Reading an antibody interface against a dolphin galectin

The target is a galectin from the dolphin family, Delphinidae, or possibly one domain of it: MPPVYTLPHKISPVNGFEVGTVLRIRGVVPKDAARFYINLLCSDDPDSDIVLHFNPRLDESSVVMNTWKCGEWGLEELGFGPAFQRGERFDMLIIAQKDGFQVVIGDEEYHHYRYRISPERAFRCEVGGDVQLEFVKLF

The starting binder is an antibody Fv: VH: QVQLQESGPGLVKPSETLSLTCTVSGFSFSFPRIHWVRQAPGKGLEWLGVIRLDGSTTYNTPFTSRLTISVDTSKNQFSLKLSSVTAADTAVYYCARSDNSGLYHWGQGTLVTVSS VL: EIVLTQSPDFQSVTPKEKVTITCRASQSVVILLHWYQQKPDQSPKLLIKHADEPVSGIPSRFSGSGSGTDFTLTINSLEAEDAATYYCQQAFNRPKTFGQGTKLEIK

Here is the predicted structure of the unmutated complex.
Amino acid sequence: MPPVYTLPHKISPVNGFEVGTVLRIRGVVPKDAARFYINLLCSDDPDSDIVLHFNPRLDESSVVMNTWKCGEWGLEELGFGPAFQRGERFDMLIIAQKDGFQVVIGDEEYHHYRYRISPERAFRCEVGGDVQLEFVKLF
Amino acid sequence: QVQLQESGPGLVKPSETLSLTCTVSGFSFSFPRIHWVRQAPGKGLEWLGVIRLDGSTTYNTPFTSRLTISVDTSKNQFSLKLSSVTAADTAVYYCARSDNSGLYHWGQGTLVTVSS
Amino acid sequence: EIVLTQSPDFQSVTPKEKVTITCRASQSVVILLHWYQQKPDQSPKLLIKHADEPVSGIPSRFSGSGSGTDFTLTINSLEAEDAATYYCQQAFNRPKTFGQGTKLEIK
């Protein structure tokens, strides 16, 4: 049986999100899902800066990405086309590259998110909302 | 169960356009991607490109000027056209589908020979 | 373009032997490396995805390992039906590319 994750799930990379760091997430979107998120956080504080907020919204058929910096959201970036479907499995990577995060979903380059906060400041990853995690790994 | 079948003429004259159809049937995923891969006789696999249901495509660089991949969603048909063919384009042509990772479903392939 | 180089190009093998095929990428593909089997006159068949994850229905004698630039496909106890050409394929960057293939034949 695959392991069952309790949400929100938090992991802390040993060296932050240096260039070359890869976050892999495999999961299932529940049949009644509204939204779930992946946050790359600067700290454990409730008002931590969020280096990357990656937010699939099944109720809007969209994927929203943004940064929370100094108490404010920046401009939203939208992923092209729906990448997640209720009741279906997904397998994705978030890859720290030189100038941004490369998001890959299902062997397809999905979105390149240019850094607004240095990725080395992201020492924690949190996954929560309407998702059933099967696998989360940093390497 | 997903099934893919390639069809088209087996012989094409040099300088003409190679035209193939891939018909997809069976179980449907929300975001299928159809890839085209070819294999010259006795040679390895060469990726040509991919098309998504919204019609967007990505082509392998050497083929960008000659290759067109398209979709007719009303017929669940994907098409490949390769213009200005030469003997080097003689190959078995496959269509294949990816949903999560890897090319999980392949057609049987169709041999296209470029000859006068 | 990421070039994948397989070793060996060809190998004559005896049933029940352990066989190892390697795939080296010209730059890191992380874990986005897949293995395919192609038997004579057949379409390729996906064996291993993401370097080490066997596809459902694949015999347990097949396994994969590696990350970054160096990958291995292992057949622990070769069967006669495993005579085929094996390809690695990277899905990290466009264009998607295949290795040149490794042909296994039964002695």

Binder residues carry HC for heavy chain or LC for light chain, numbered sequentially along each; residues without a prefix are the target's. All structures and binding effects here are computed predictions, and none has been measured.

The site spans several strands and their neighboring loops. Initially, the light chain covers a hydrophobic patch of Val22, Leu93, Ile95, Val104 and Phe139 and reaches Arg24 and Arg26. Both chains meet Asp107, while HC Arg33 and HC Arg52 pair with Glu108. Each variant is made from the baseline, the best design so far, and compared with it.

What happens when HC S30G accompanies LC E53R? HC Ser30 grazes Gln85 and Glu88, while LC Glu53 forms salt bridges with Arg24 and Arg26, close to Asp91.

Result: The calculation disfavors the pair and finds no reliable pose. Placing arginine opposite arginines plausibly causes repulsion, though the glycine may also contribute.

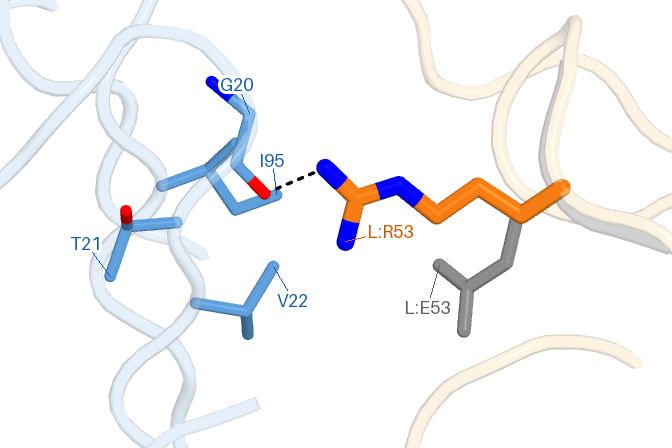
LC E53R near Gly20, Val22 and Ile95, with the old binder overlaid on the new pose, the old side chain gray, the new orange and target residues blue. Each close-up shows one of several predicted models, with close polar atoms joined by dashes; the text goes by what most predictions agree on, which may be fewer bonds.

How do HC R52T and LC R94N fare together? HC Arg52 makes a salt bridge to Glu108, and LC Arg94 brushes Glu108 and Glu109.

Result: They are computed to be unfavorable, and the binder's placement becomes uncertain. Removing positive charge beside these glutamates is a likely cause, but neither edit is isolated.

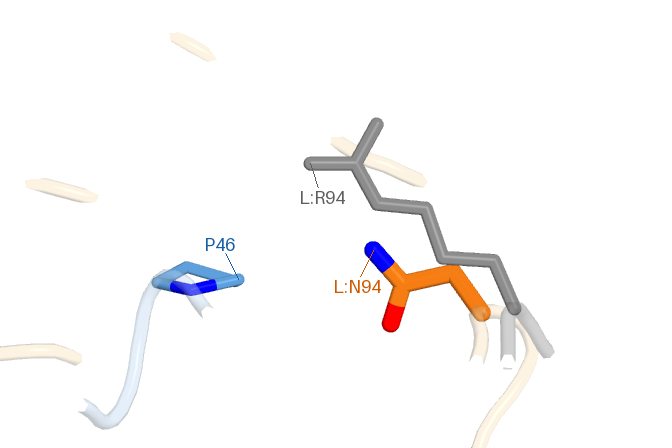
LC R94N with Pro46, the old binder superimposed on the new pose.

What about HC F31N, where the phenylalanine only skims Gln85?

Result: This variant is disfavored, with no dependable pose. So faint a contact hardly explains the loss; the ring may help shape its loop.

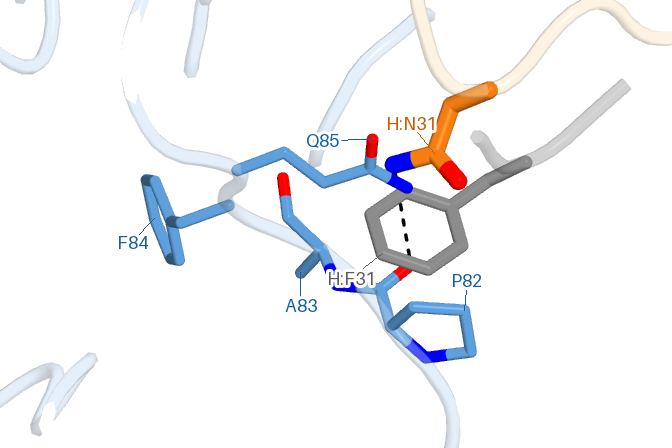
HC F31N beside Pro82, Ala83, Phe84 and Gln85.

What does HC S101Y do, putting a ring where a small serine lightly meets Asp107?

Result: The edit is computed to be unfavorable. Crowding is possible, although the pose is too uncertain to show it.

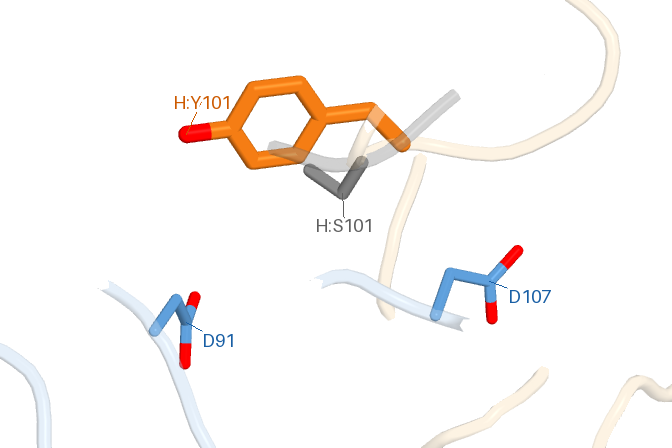
HC S101Y with Asp91 and Asp107.

And what of LC V30Y, which enlarges a valine resting against Val22?

Result: The calculation strongly favors it, and it becomes the baseline. LC Tyr30 keeps Val22 and reaches Gly20 and Ile95, so its ring probably buries more of the hydrophobic patch. Elsewhere, LC Ile31 gains Val22, HC Phe31 settles against Gln85 and HC Ser101 hydrogen-bonds to Asp107, while LC His50 loses its packing against Asp91.

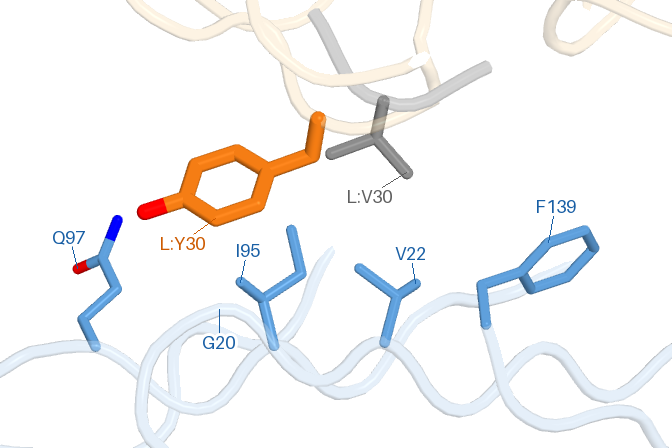
LC V30Y among Gly20, Val22, Ile95, Gln97 and Phe139.

How does HC S101Y behave on this baseline, where the serine hydrogen-bonds to Asp107?

Result: It is strongly disfavored. The tyrosine lies against Asp91, Val104, Gly106 and Asp107 and hydrogen-bonds to the backbone of Val104 and Gly106. However, HC Asn100 loses Arg89 and LC Leu32 loses Val104. The ring seems to gain its contacts by displacing its neighbors.

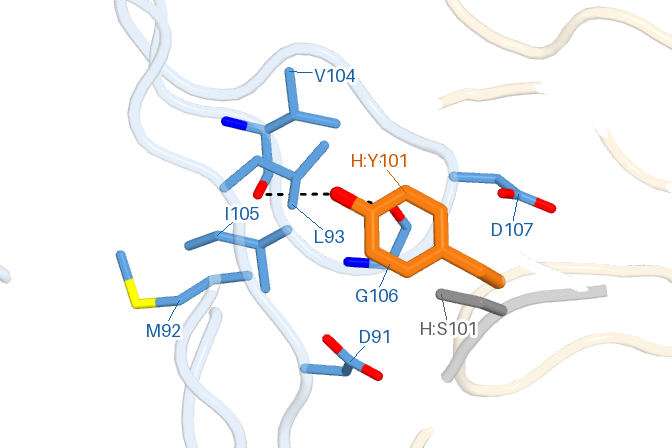
HC S101Y with Asp91, Val104, Gly106 and Asp107.

What follows from LC Y30I, which swaps the ring on Gly20, Val22 and Ile95 for a branched aliphatic group?

Result: The swap is computed to be highly unfavorable, leaving no trustworthy pose. Isoleucine resembles the original valine, which suggests that reach and flat shape matter here beyond hydrophobicity alone.

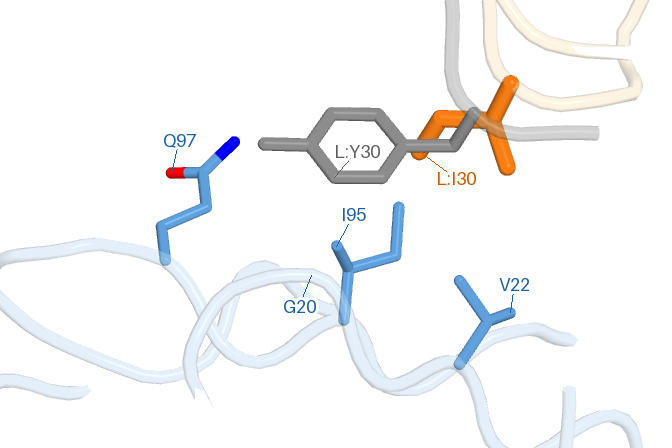
LC Y30I near Gly20, Val22, Ile95 and Gln97.

Does HC F29N matter, given a phenylalanine in marginal contact with Glu88?

Result: The calculation is essentially indifferent, and the baseline stays. The asparagine packs against Glu88, while HC Asn100 loses Arg89 and HC Ser101 loses its bond to Asp107. These shifts may cancel.

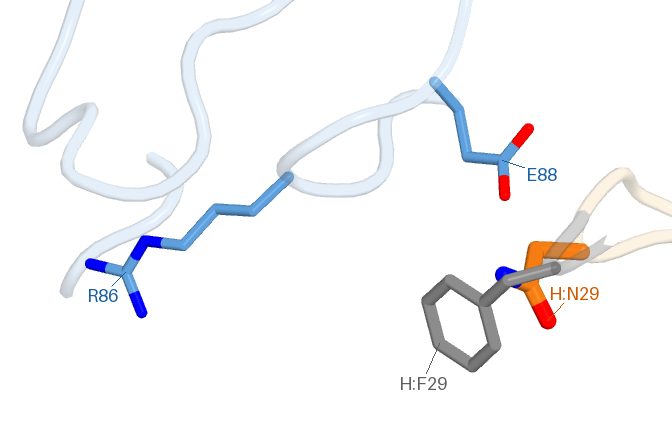
HC F29N beside Arg86 and Glu88.

What comes of LC Y30W with LC D52E? The tyrosine covers Gly20, Val22 and Ile95, and the aspartate just reaches Lys137 and Phe139.

Result: The pair is disfavored by the calculation. Tryptophan keeps the tyrosine's partners and adds Gln97, and glutamate forms a salt bridge with Lys137. The contacts do not explain the loss, and either edit could be responsible.

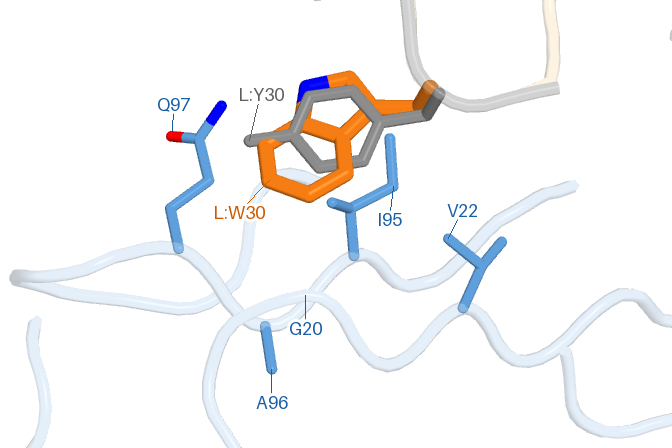
LC Y30W with Gly20, Val22, Ile95 and Gln97.

Suppose LC H50Y and LC E53Q arrive together: what then? The histidine packs against and hydrogen-bonds to Arg24, while the glutamate pairs with Arg24 and Arg26 near Asp91.

Result: The combination is computed to be unfavorable. Tyrosine contacts Arg24 and Leu93 and hydrogen-bonds to Asp107, but glutamine offers only a hydrogen bond to Arg24. HC Ser30, HC Asn100 and HC Ser101 also lose contacts with Glu88, Arg89 and Asp107, respectively. Giving up the salt bridges may cost more than relieving repulsion from Asp91 returns.

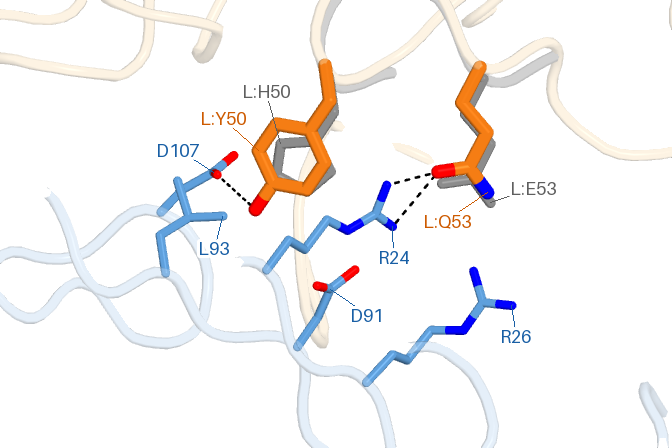
LC H50Y and LC E53Q among Arg24, Arg26, Asp91, Leu93 and Asp107.

How does LC I31T turn out, putting a smaller, polar residue where isoleucine touches Val22, Leu93 and Phe139?

Result: It is computed to be about neutral and is not kept. Threonine retains only Phe139, and LC His50 loses its hydrogen bond to Arg24. New packing may compensate: LC His50 on Leu93, HC Arg52 on Glu108 and HC Asn100 on Asp91.

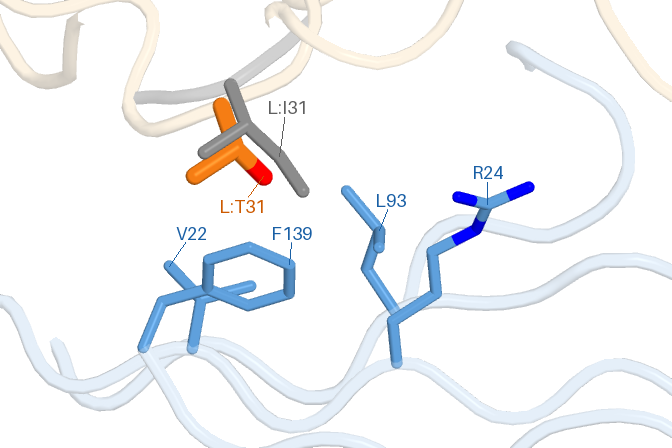
LC I31T with Val22, Arg24, Leu93 and Phe139.

What is the effect of LC A91N, at an alanine lying against Asp107?

Result: The calculation strongly disfavors it and cannot place the binder with confidence. A space that suits a methyl group may be too tight for an amide.

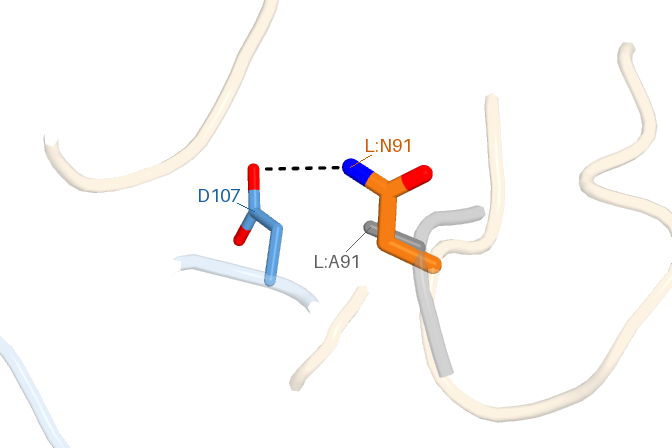
LC A91N next to Asp107.

What if HC F29N is combined with HC F31I? HC Phe29 grazes Glu88, and HC Phe31 rests on Pro82 and Gln85.

Result: Neither favored nor disfavored, the pair leaves the baseline in place. Both new residues keep the old contacts. Since asparagine at HC position 31 was disfavored earlier, hydrophobic character there may matter more than aromaticity.

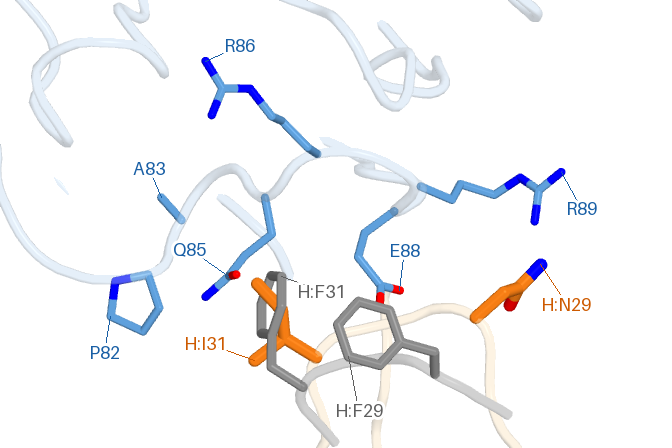
HC F31I and HC F29N near Pro82, Gln85 and Glu88.

Where do HC S30T and LC L32D lead? The serine's backbone hydrogen-bonds to Glu88, and the leucine sits against Leu93 and Val104.

Result: There is little computed change, and neither edit is kept. Threonine preserves the bond and adds packing on Glu88; aspartate keeps Leu93 but loses Val104 and approaches the like-charged Asp107. Among other shifts, LC Asp52 gains a salt bridge to Lys137 and LC Arg94 loses one to Glu108. Gains may be masking a cost.

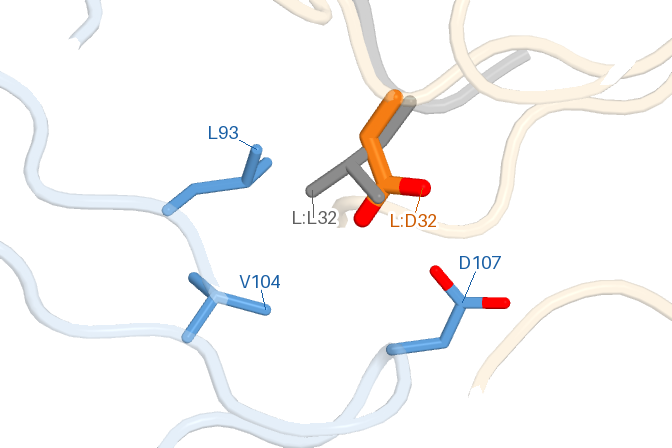
LC L32D with Leu93, Val104 and Asp107.

What should we expect from HC N100L with HC Y104D? The asparagine lies against Arg89, while the tyrosine has no stable target contact.

Result: The pair is computed to be highly favorable, and both edits enter the baseline. Leucine contacts Phe90 as well as Arg89, plausibly burying more nonpolar surface. HC Asp104 makes no stable target contact but could act through loop shape or charge, so the credit cannot be divided. LC Lys49 also ceases to sit near the like-charged Arg24, and HC Ser101 loses its bond to Asp107.

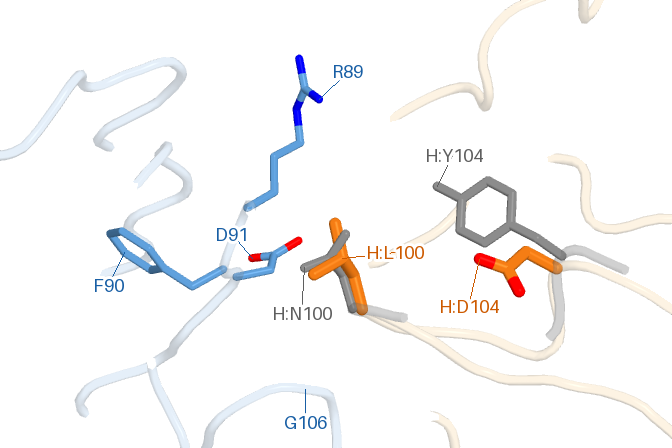
HC N100L and HC Y104D with Arg89, Phe90, Asp91 and Gly106.

How about HC F29Y with HC L100D? The phenylalanine now packs against Glu88, and the leucine against Arg89 and Phe90.

Result: The calculation disfavors this variant. Tyrosine only brushes Glu88, and aspartate keeps Arg89 but trades Phe90 for Asp91. Charge repulsion and lost nonpolar packing may outweigh the hydrogen bond and packing that HC Ser101 gains with Asp91.

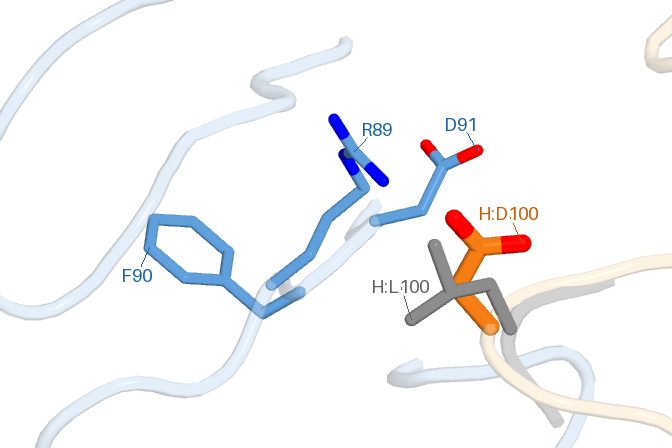
HC L100D beside Arg89, Phe90 and Asp91.

What does LC H34R bring, replacing a histidine that hydrogen-bonds to Asp107?

Result: It is strongly disfavored by the calculation. Arginine forms a salt bridge with Asp107, but LC Ala91 loses its packing there and HC Ser30 loses its backbone bond to Glu88. The longer side chain probably disturbs a close fit despite its complementary charge.

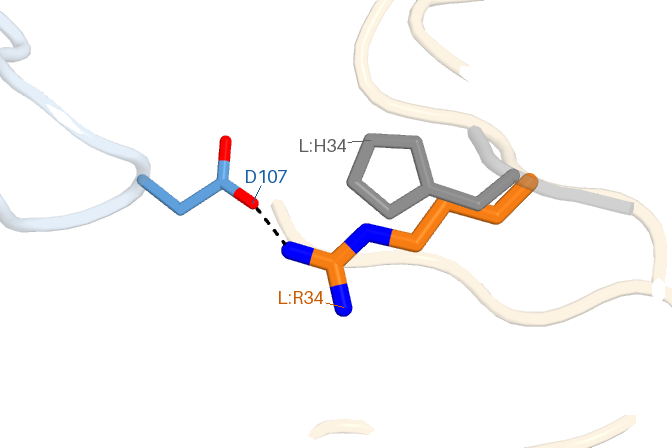
LC H34R with Asp107.

The best design overall carries LC V30Y, HC N100L and HC Y104D, has a confidently modelled interface, and is strongly favored over the start: VH: QVQLQESGPGLVKPSETLSLTCTVSGFSFSFPRIHWVRQAPGKGLEWLGVIRLDGSTTYNTPFTSRLTISVDTSKNQFSLKLSSVTAADTAVYYCARSDLSGLDHWGQGTLVTVSS VL: EIVLTQSPDFQSVTPKEKVTITCRASQSVYILLHWYQQKPDQSPKLLIKHADEPVSGIPSRFSGSGSGTDFTLTINSLEAEDAATYYCQQAFNRPKTFGQGTKLEIK

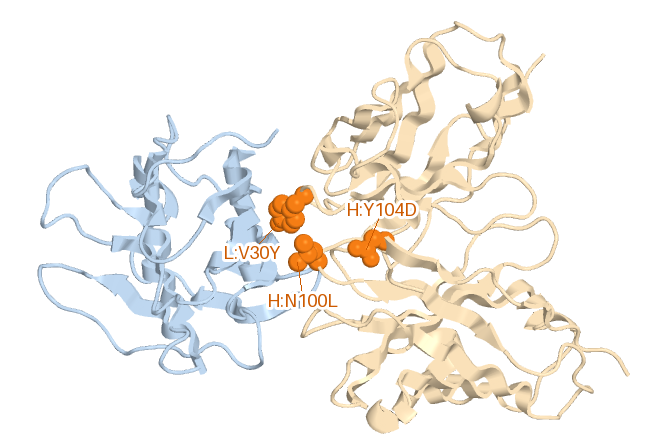
The whole final complex, with the target pale blue, the binder pale orange and side chains changed from the start as orange spheres.

So what does this target want? On its hydrophobic patch, the predictions favor tyrosine at LC position 30, spanning Gly20, Val22 and Ile95, alongside nonpolar LC Ile31, LC Leu32 and LC Phe92. They favor leucine at HC position 100 against Arg89 and Phe90, in company with HC Asp104, and a hydrophobic residue at HC position 31. They also favor keeping complementary charges: LC Glu53 facing Arg24 and Arg26, and HC Arg33 and HC Arg52 facing Glu108, though no variant tests these individually.

Around Asp107, the predictions favor the compact set of HC Ser101, LC Ala91 and LC His34. HC positions 29 and 30 and LC positions 31 and 32 appear more tolerant. The changes to avoid, on this computed evidence, are extra bulk around Asp107, a branched aliphatic residue at LC position 30 and, less certainly, an acid at HC position 100 or removal of the salt bridges to Arg24, Arg26 and Glu108.